# Nanobody recognition of a Desulfitobacterium transcriptional regulator

The target was an ATP-dependent transcriptional regulator from Desulfitobacterium, or possibly one domain of it.

Target sequence: MNFPADQNRGIQSLTYREKEVLRLRVKGYSSKKIAAVLTIEITTVRTHLKHIHSKLGVSSQTKLIQFVHKMHI

Starting nanobody, numbered sequentially rather than by an antibody scheme: QVKLEESGGGLVQAGGSLRLSCAASGRTDSIDISGWFRQTPGKERELVAAINLSGGNTHYADSVKGRFTISRDNAKSTVYLQMNSLKPEDTAVYYCAAGWLLKFLDYWGPGTQVTVSS

Folding the sequences together gives this model.
């Protein structure tokens, strides 16, 4: 379970590149497709995703997607 | 890479109306949420109204419900805040903000002063 105060600090700590990766992942892009779109190595995408999961306190892709969808208005 | 610019602020008597505009320029393909925040000296910025640019869903602070209306014109990349029945308590600097989600508002305008006199 993510704690609200830690979520806000984690969200604010995402780098610009991490936000780009997160947005594409939530759209359903695979790591390979993200790498192609952003013109970066697939290993770099995986590192960004690891940091995103850590900063947002979510352990799986399913939980990451659910977390982002709950922020929708 | 996105620039936001507010317009329409100024001085108005209580009970009057103002319409704020927020024009976005640059690469807006990552923007889906836009909104208005306000700040008085010595206080934190507070959310006034937000709109989902793709779906049109809106959210308002309780203090402005029924008086303020947020709207968008996606063709012009512009968001509006219609402020009716203004009160002296609405006096603040109003900031336009935009981003992917309400918690990811990466772009902010310089602000426009709204002053409501008694």

All structures and binding outcomes described here were predicted by computation, and none came from an experiment.

## The binding loops and the target's helices

The first mutant changed isoleucine 33 to alanine and serine 34 to methionine in CDR1, and lysine 103 to isoleucine in CDR3. It was computed to be unfavorable, so the starting nanobody remained the template, the best design so far and the basis for further changes. Ile33 had rested against target Ile73, while Lys103 had hydrogen-bonded to target Asn8 and touched Ile11 and Met71. Ser34 had no steady partner. The mutant could not be placed reliably on the target, leaving its new contacts unknown.

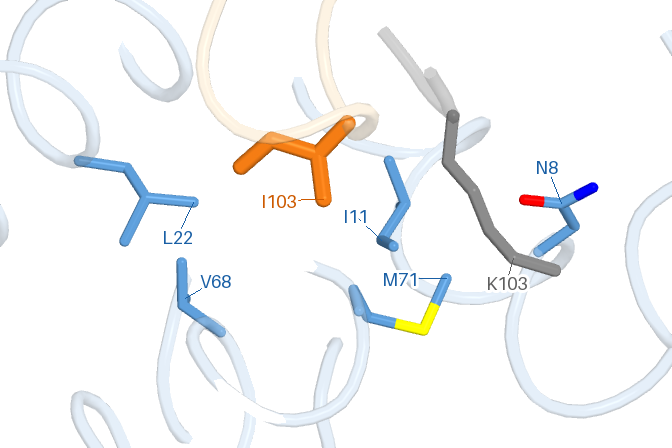
Lysine 103 to isoleucine, with the old side chain gray, the new one orange, and target residues, including Asn8, Ile11 and Met71, blue. Here and below, any dashes link polar atoms that lie close in one sampled model; the text counts only contacts that most of the models share.

Changing isoleucine 51 to tryptophan in CDR2 and leucine 101 to tryptophan in CDR3 was also computed to be unfavorable. Ile51 had only grazed target Ile73, and Leu101 had lain against target Met71. No dependable binding mode emerged, perhaps because one or both large rings were hard to accommodate.

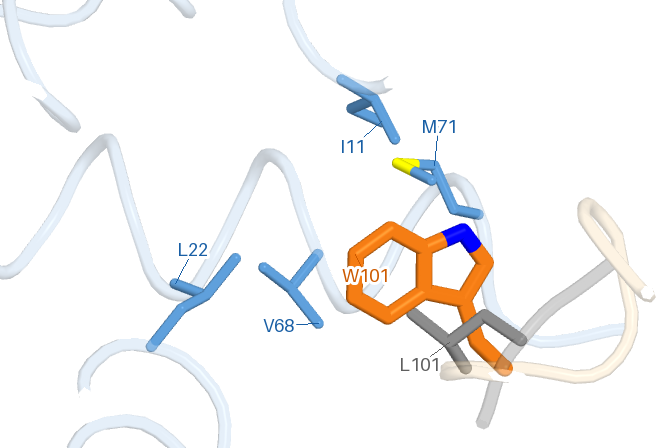
Leucine 101 to tryptophan, with target Ile11, Leu22, Val68 and Met71.

Serine 30 to histidine in CDR1, paired with phenylalanine 104 to valine in CDR3, was computed to be favorable and gave a new template. His30 kept the serine's contact with target Arg23. Phe104 had spread across target Ile11, Leu14, Lys19, Leu22 and Met71, whereas valine reached only Ile11 and Lys19. Binder Lys103 also lost its hydrogen bond to target Asn8. These sparser contacts did not explain the gain.

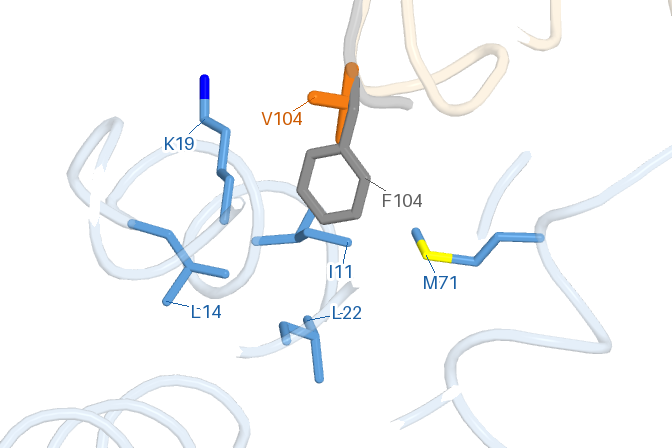
Phenylalanine 104 to valine, with target Ile11, Leu14, Lys19, Leu22 and Met71.

The next mutant combined aspartate 32 to alanine in CDR1 with tryptophan 100 to tyrosine and leucine 101 to isoleucine in CDR3. Its computed effect was strongly unfavorable. Asp32 had lacked a steady contact, but Trp100 had covered target Leu22, Arg23 and Val68, and Leu101 had met target Val68 and Met71. A smaller, more polar ring and a differently branched neighbor may have fitted this largely nonpolar surface poorly, although the new complex was too uncertain to tell.

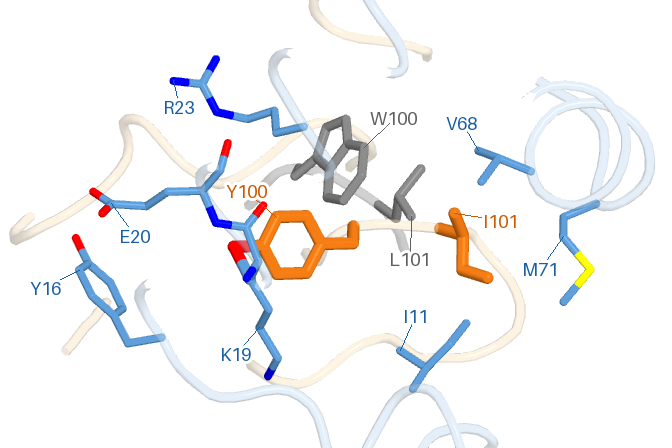
Tryptophan 100 to tyrosine and leucine 101 to isoleucine, near target Arg23, Val68 and Met71.

## CDR1, CDR2 and the target's C-terminus

Isoleucine 33 to alanine, together with asparagine 52 to valine and glycine 55 to asparagine in CDR2, was computed to be favorable, and all three changes entered the template. Ala33 gave up target Ile73 and just brushed His72. Asn52 had hydrogen-bonded to target His72 and the Ile73 backbone, while valine simply leaned on His72. Position 55 made no steady contact in either form.

The nanobody also shifted. Its Asp32 now touched and hydrogen-bonded to target His72, its Leu102 formed a main-chain hydrogen bond with the backbone of target Met71, and its Val104 left target Lys19. The benefit may have come from this new seating, but no single change could be credited.

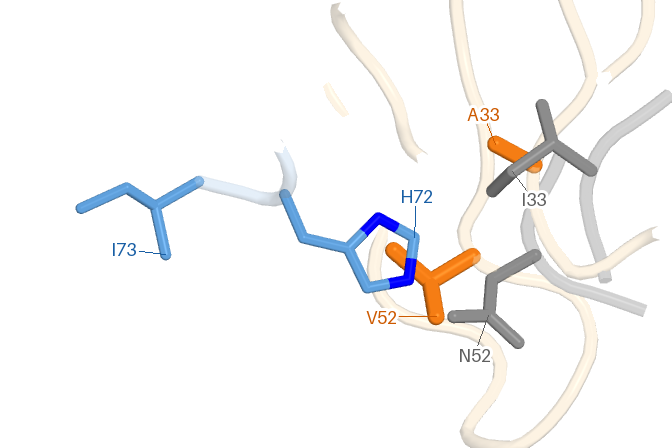
Asparagine 52 to valine and isoleucine 33 to alanine, with target His72 and Ile73.

On its own, alanine 33 to threonine was computed to be unfavorable. Threonine lost the faint contact with target His72, and the nanobody moved. Binder Val52 and Val104 picked up target Ile73 and Lys19, respectively, but the recently gained hydrogen bonds of binder Asp32 and Leu102 disappeared. A small residue at 33 seemed to help Asp32 approach the target.

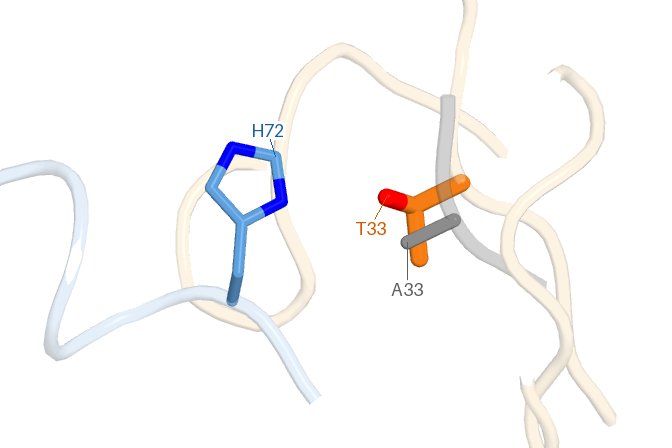
Alanine 33 to threonine, with target His72.

## CDR3 and the surface around target Met71

For lysine 103 to tyrosine, the computed outcome was strongly unfavorable. Lys103 had lain against target Met71, with a hydrogen bond joining their backbones. Tyrosine offers the same backbone groups, yet no reliable complex was predicted, suggesting that a rigid ring could not replace the lysine's flexibility or charge.

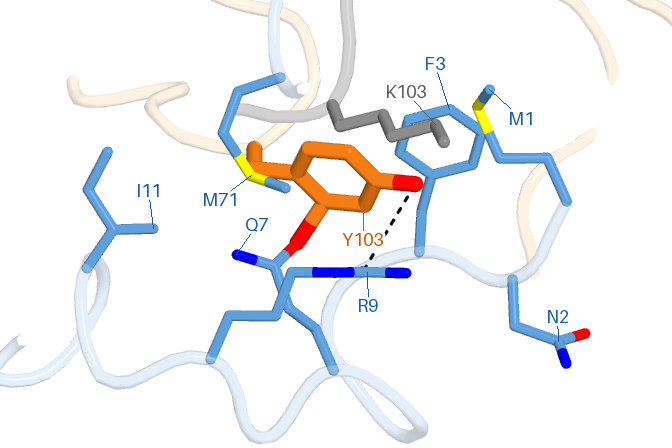
Lysine 103 to tyrosine, near target Met1, Phe3, Ile11 and Met71.

A mutant carrying leucine 101 to lysine and lysine 103 to glutamate was computed to be highly unfavorable. Leu101 had nestled among target Val68, Met71 and His72, and Lys103 had shared Met71. The mutant's position was unresolved. Burying a charge at 101 or reversing one at 103 could each have been costly.

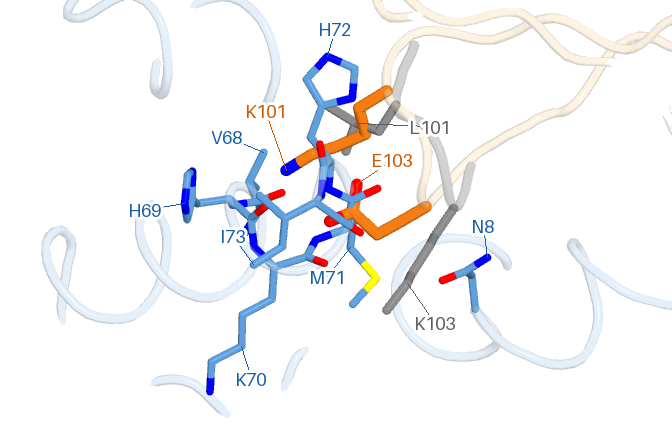
Lysine 103 to glutamate and leucine 101 to lysine, overlaid on the template's pose near target Val68, Met71 and His72.

Aspartate 32 to asparagine, leucine 101 to arginine and lysine 103 to glutamine were together computed to be very unfavorable. The original side chains had engaged target Val68, Met71 and His72, and no trustworthy arrangement replaced those contacts. Charge at the nonpolar 101 site was again a plausible cause, though inseparable from the loss of charge at 32 and 103.

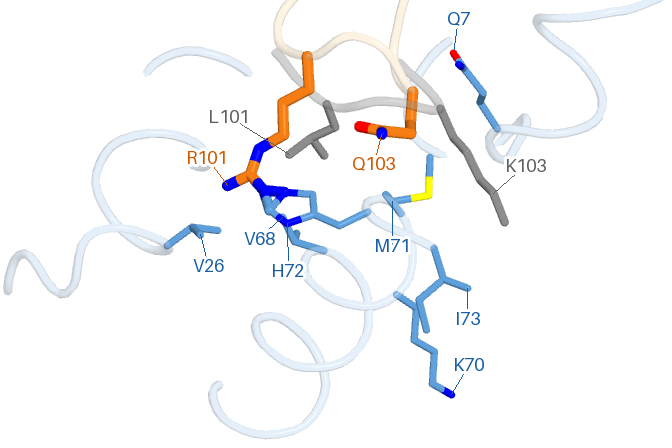
Lysine 103 to glutamine and leucine 101 to arginine, near target Val68, Met71 and His72.

Another mutant changed aspartate 32 to phenylalanine, tryptophan 100 to phenylalanine and valine 104 to threonine, with a strongly unfavorable computed result. Its geometry was uncertain, but each change had a possible cost. Phe32 could not supply the side-chain hydrogen bond to target His72, Phe100 offered less surface to target Leu22, Arg23 and Val68, and Thr104 put a hydroxyl where valine had met target Ile11.

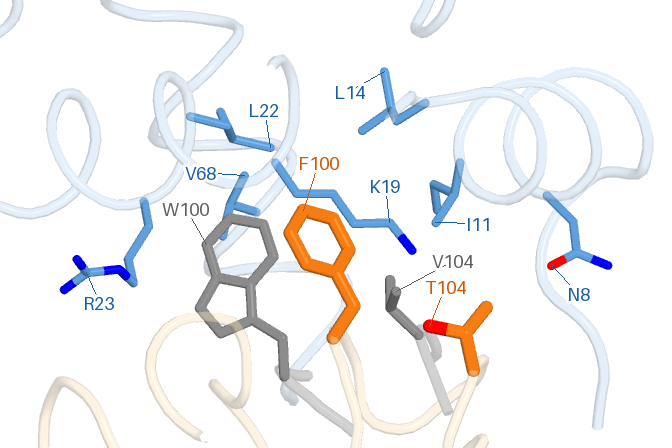
Tryptophan 100 to phenylalanine and valine 104 to threonine, near target Ile11, Leu22, Arg23 and Val68.

Valine 104 to leucine was computed to be favorable and was carried into the template. Valine had touched only target Ile11, and leucine extended to Gln12 and Lys19 as well. Elsewhere, binder His59 met target Met1, and the backbone of binder Lys103 hydrogen-bonded to target Gln12. The extra carbon probably let the side chain reach the aliphatic parts of these polar target residues while staying on Ile11.

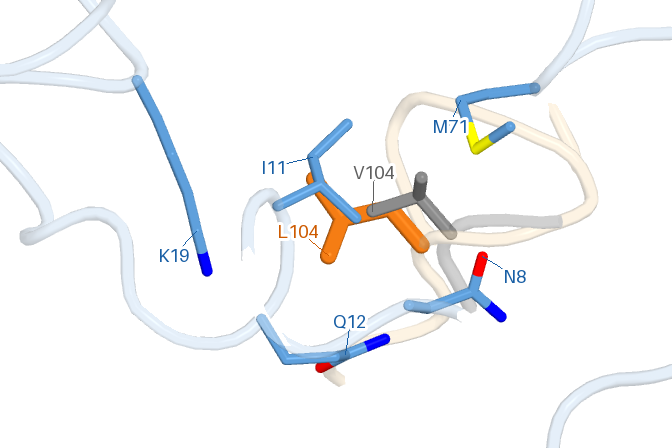
Valine 104 to leucine, near target Ile11, Gln12 and Lys19.

## The nonpolar center and its polar rim

Alanine 33 to threonine, made on this Leu104 template, was computed to be strongly unfavorable. Both residues only skimmed target His72, and the differences lay elsewhere. Binder Val52 gained target Ile73, but binder Asp32 no longer packed against His72, and framework residues Phe37 and Leu47 lost target Phe3 and Met1, respectively. A little added bulk at 33 apparently disturbed contacts well beyond its own.

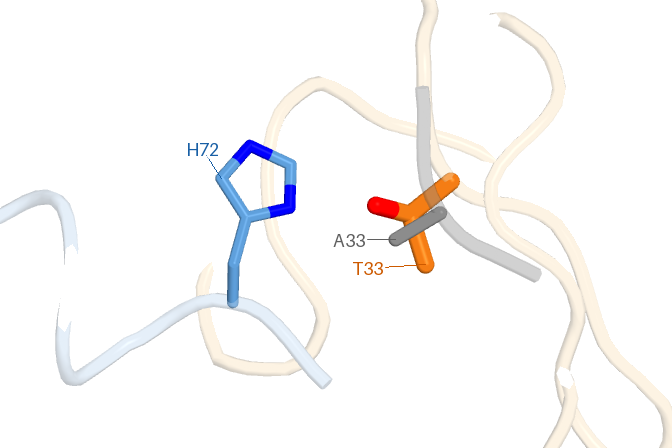
Alanine 33 to threonine, beside target His72.

Changing leucine 101 to tryptophan alone had a highly unfavorable computed effect. The ring retained target Val68, Met71 and His72 and added Ile11 and Leu22. However, binder Trp100 exchanged target Leu22 and Val68 for Tyr16 and Lys19, and binder His30 lost target Arg23, which now hydrogen-bonded to the backbone of binder Asp29. The adjacent tryptophans appeared to compete for one patch, so that wider contact at 101 came at its neighbor's expense.

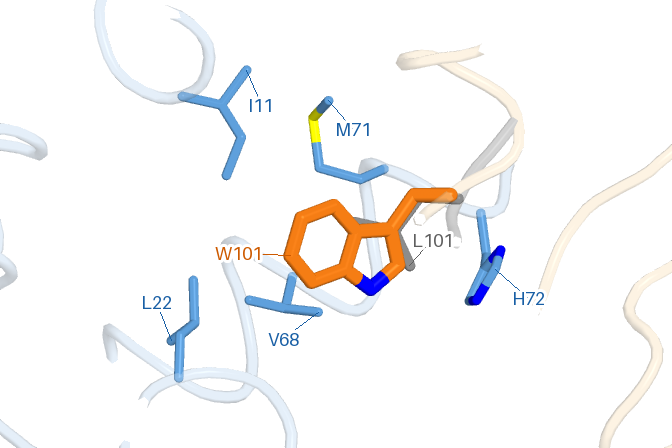
Leucine 101 to tryptophan, with target Ile11, Leu22, Val68, Met71 and His72.

The pairing of arginine 27 to lysine in CDR1 with aspartate 106 to tyrosine in CDR3 was computed to be very unfavorable. Arg27 had scarcely reached target Tyr16, whereas Asp106 had formed a salt bridge with target Lys19. Loss of that charge pair was the likelier cause, although no well-defined complex was available to support the idea.

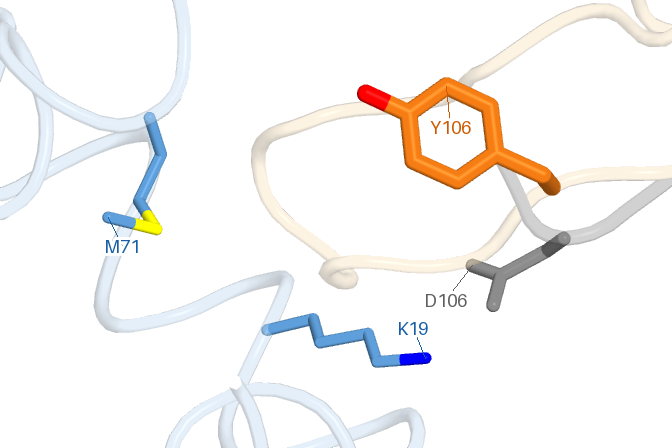
Aspartate 106 to tyrosine, overlaid on the template's pose with target Lys19 and Met71.

When lysine 103 to valine accompanied leucine 104 to phenylalanine, the computed outcome was strongly unfavorable. Lys103 had touched target Met1 and Met71 and bonded through its backbone to Gln12 and Met71, while Leu104 had spanned target Ile11, Gln12 and Lys19. The mutant had no clear placement. Short, branched valine may have lacked lysine's reach, or the ring may have crowded the loop.

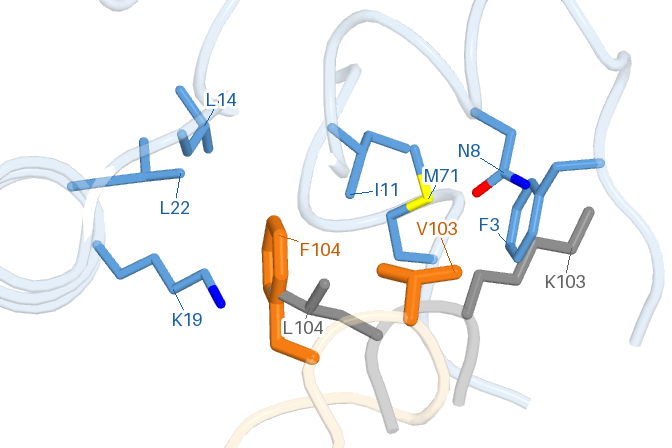
Lysine 103 to valine and leucine 104 to phenylalanine, near target Ile11, Lys19 and Met71.

Aspartate 32 to glycine, with leucine 102 to asparagine and leucine 105 to tyrosine in CDR3, was computed to be highly unfavorable. Leu102 had sat among target Met1, His72 and Ile73, its backbone bonded to Met71 and His72, whereas Leu105 had no steady partner. Polar asparagine probably replaced that packing poorly, and glycine removed the side chain that had bonded to target His72. The new contacts could not be established.

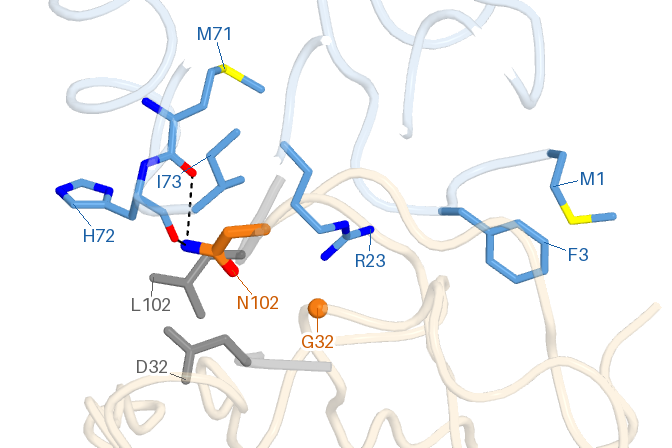
Leucine 102 to asparagine and aspartate 32 to glycine, near target Met1, Met71, His72 and Ile73.

Alanine 33 to isoleucine and leucine 104 to phenylalanine restored two starting residues and were computed to be strongly unfavorable. Both recovered their original partners, Ile33 meeting target Ile73 and Phe104 covering target Ile11, Leu14, Lys19, Leu22 and Met71. The nanobody shifted, however, parting its Asp32 from target His72 and its Phe37 from target Phe3. More local packing seemed not to compensate for the altered seating.

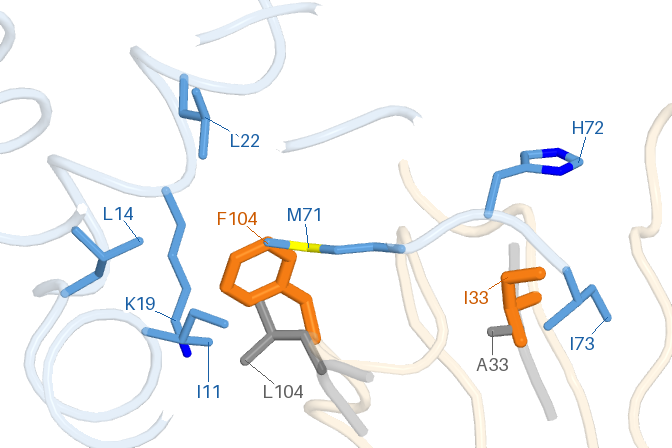
Leucine 104 to phenylalanine and alanine 33 to isoleucine, near target Ile11, Leu22, Met71 and Ile73.

Histidine 30 to glutamate, alanine 33 to glutamine and valine 52 to histidine gave a very unfavorable computed result. His30 had rested on target Arg23, while Val52 and, marginally, Ala33 had touched target His72. No convincing complex was found. Crowding around His72 may have outweighed any attraction between the glutamate and Arg23.

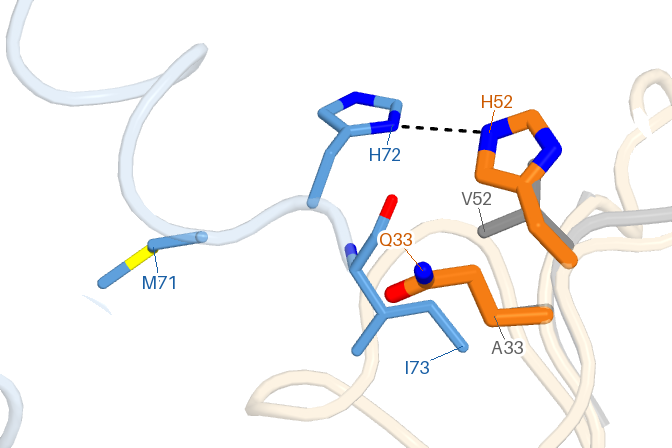
Valine 52 to histidine and alanine 33 to glutamine, with target Met71, His72 and Ile73.

Arginine 27 to tyrosine with leucine 105 to glycine was computed to be strongly unfavorable. Arg27 had only grazed target Tyr16, Leu105 had made no lasting contact, and the mutant's placement was uncertain, so contacts did not explain the loss. Glycine may have loosened CDR3.

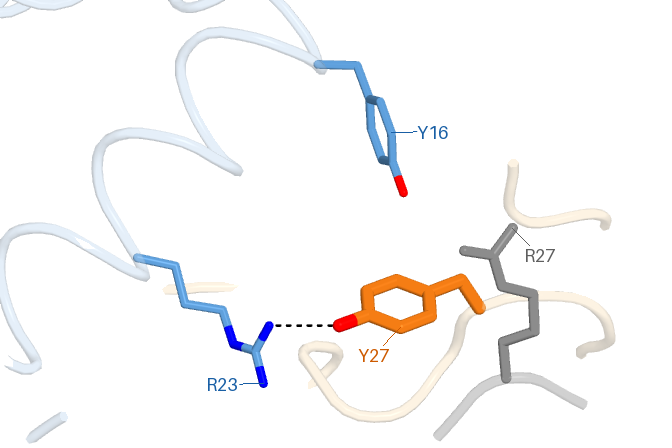
Arginine 27 to tyrosine, with target Tyr16 and Arg23.

## The interface as a whole

The best design was the template carrying His30, Ala33, Val52, Asn55 and Leu104. It was computed to be far more favorable than the starting nanobody, and its interface was predicted with confidence.

Final sequence: QVKLEESGGGLVQAGGSLRLSCAASGRTDHIDASGWFRQTPGKERELVAAIVLSNGNTHYADSVKGRFTISRDNAKSTVYLQMNSLKPEDTAVYYCAAGWLLKLLDYWGPGTQVTVSS

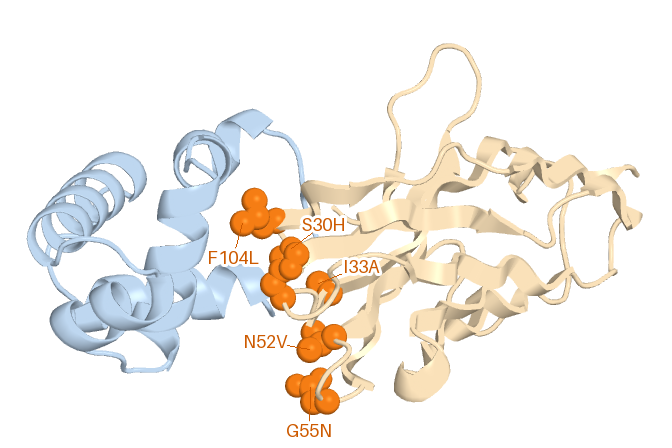
The whole final complex, with the target pale blue, the binder pale orange and side chains that differ from the start as orange spheres.

The predictions favored a binder whose CDR3 carried a largely nonpolar interface. Its Trp100 covered target Leu22, Arg23 and Val68, its Leu101 met target Val68, Met71 and His72, and its Leu102 lay between the target's two termini. Flexible Lys103 joined Leu102 in backbone bonding to target Met71, and at 104 leucine was preferred to valine against target Ile11, Gln12 and Lys19.

Around this center, the favored design placed a hydrogen-bonding Asp32 and a compact Val52 on target His72, an acidic Asp106 opposite target Lys19, and His30 on target Arg23. Binder Phe37, Leu47 and His59 covered the target's N-terminus. None of these was changed in isolation, so their individual importance remained an inference.

Single changes argued most directly against enlarging Ala33, even to threonine, and against tryptophan at 101 or tyrosine at 103. Combined changes also cautioned against charge at 101, a smaller ring at 100, polar residues at 102 or 104, and loss of either interface aspartate. Overall, the predictions favored side chains sized to preserve their neighbors' contacts over those that merely touched more of the target.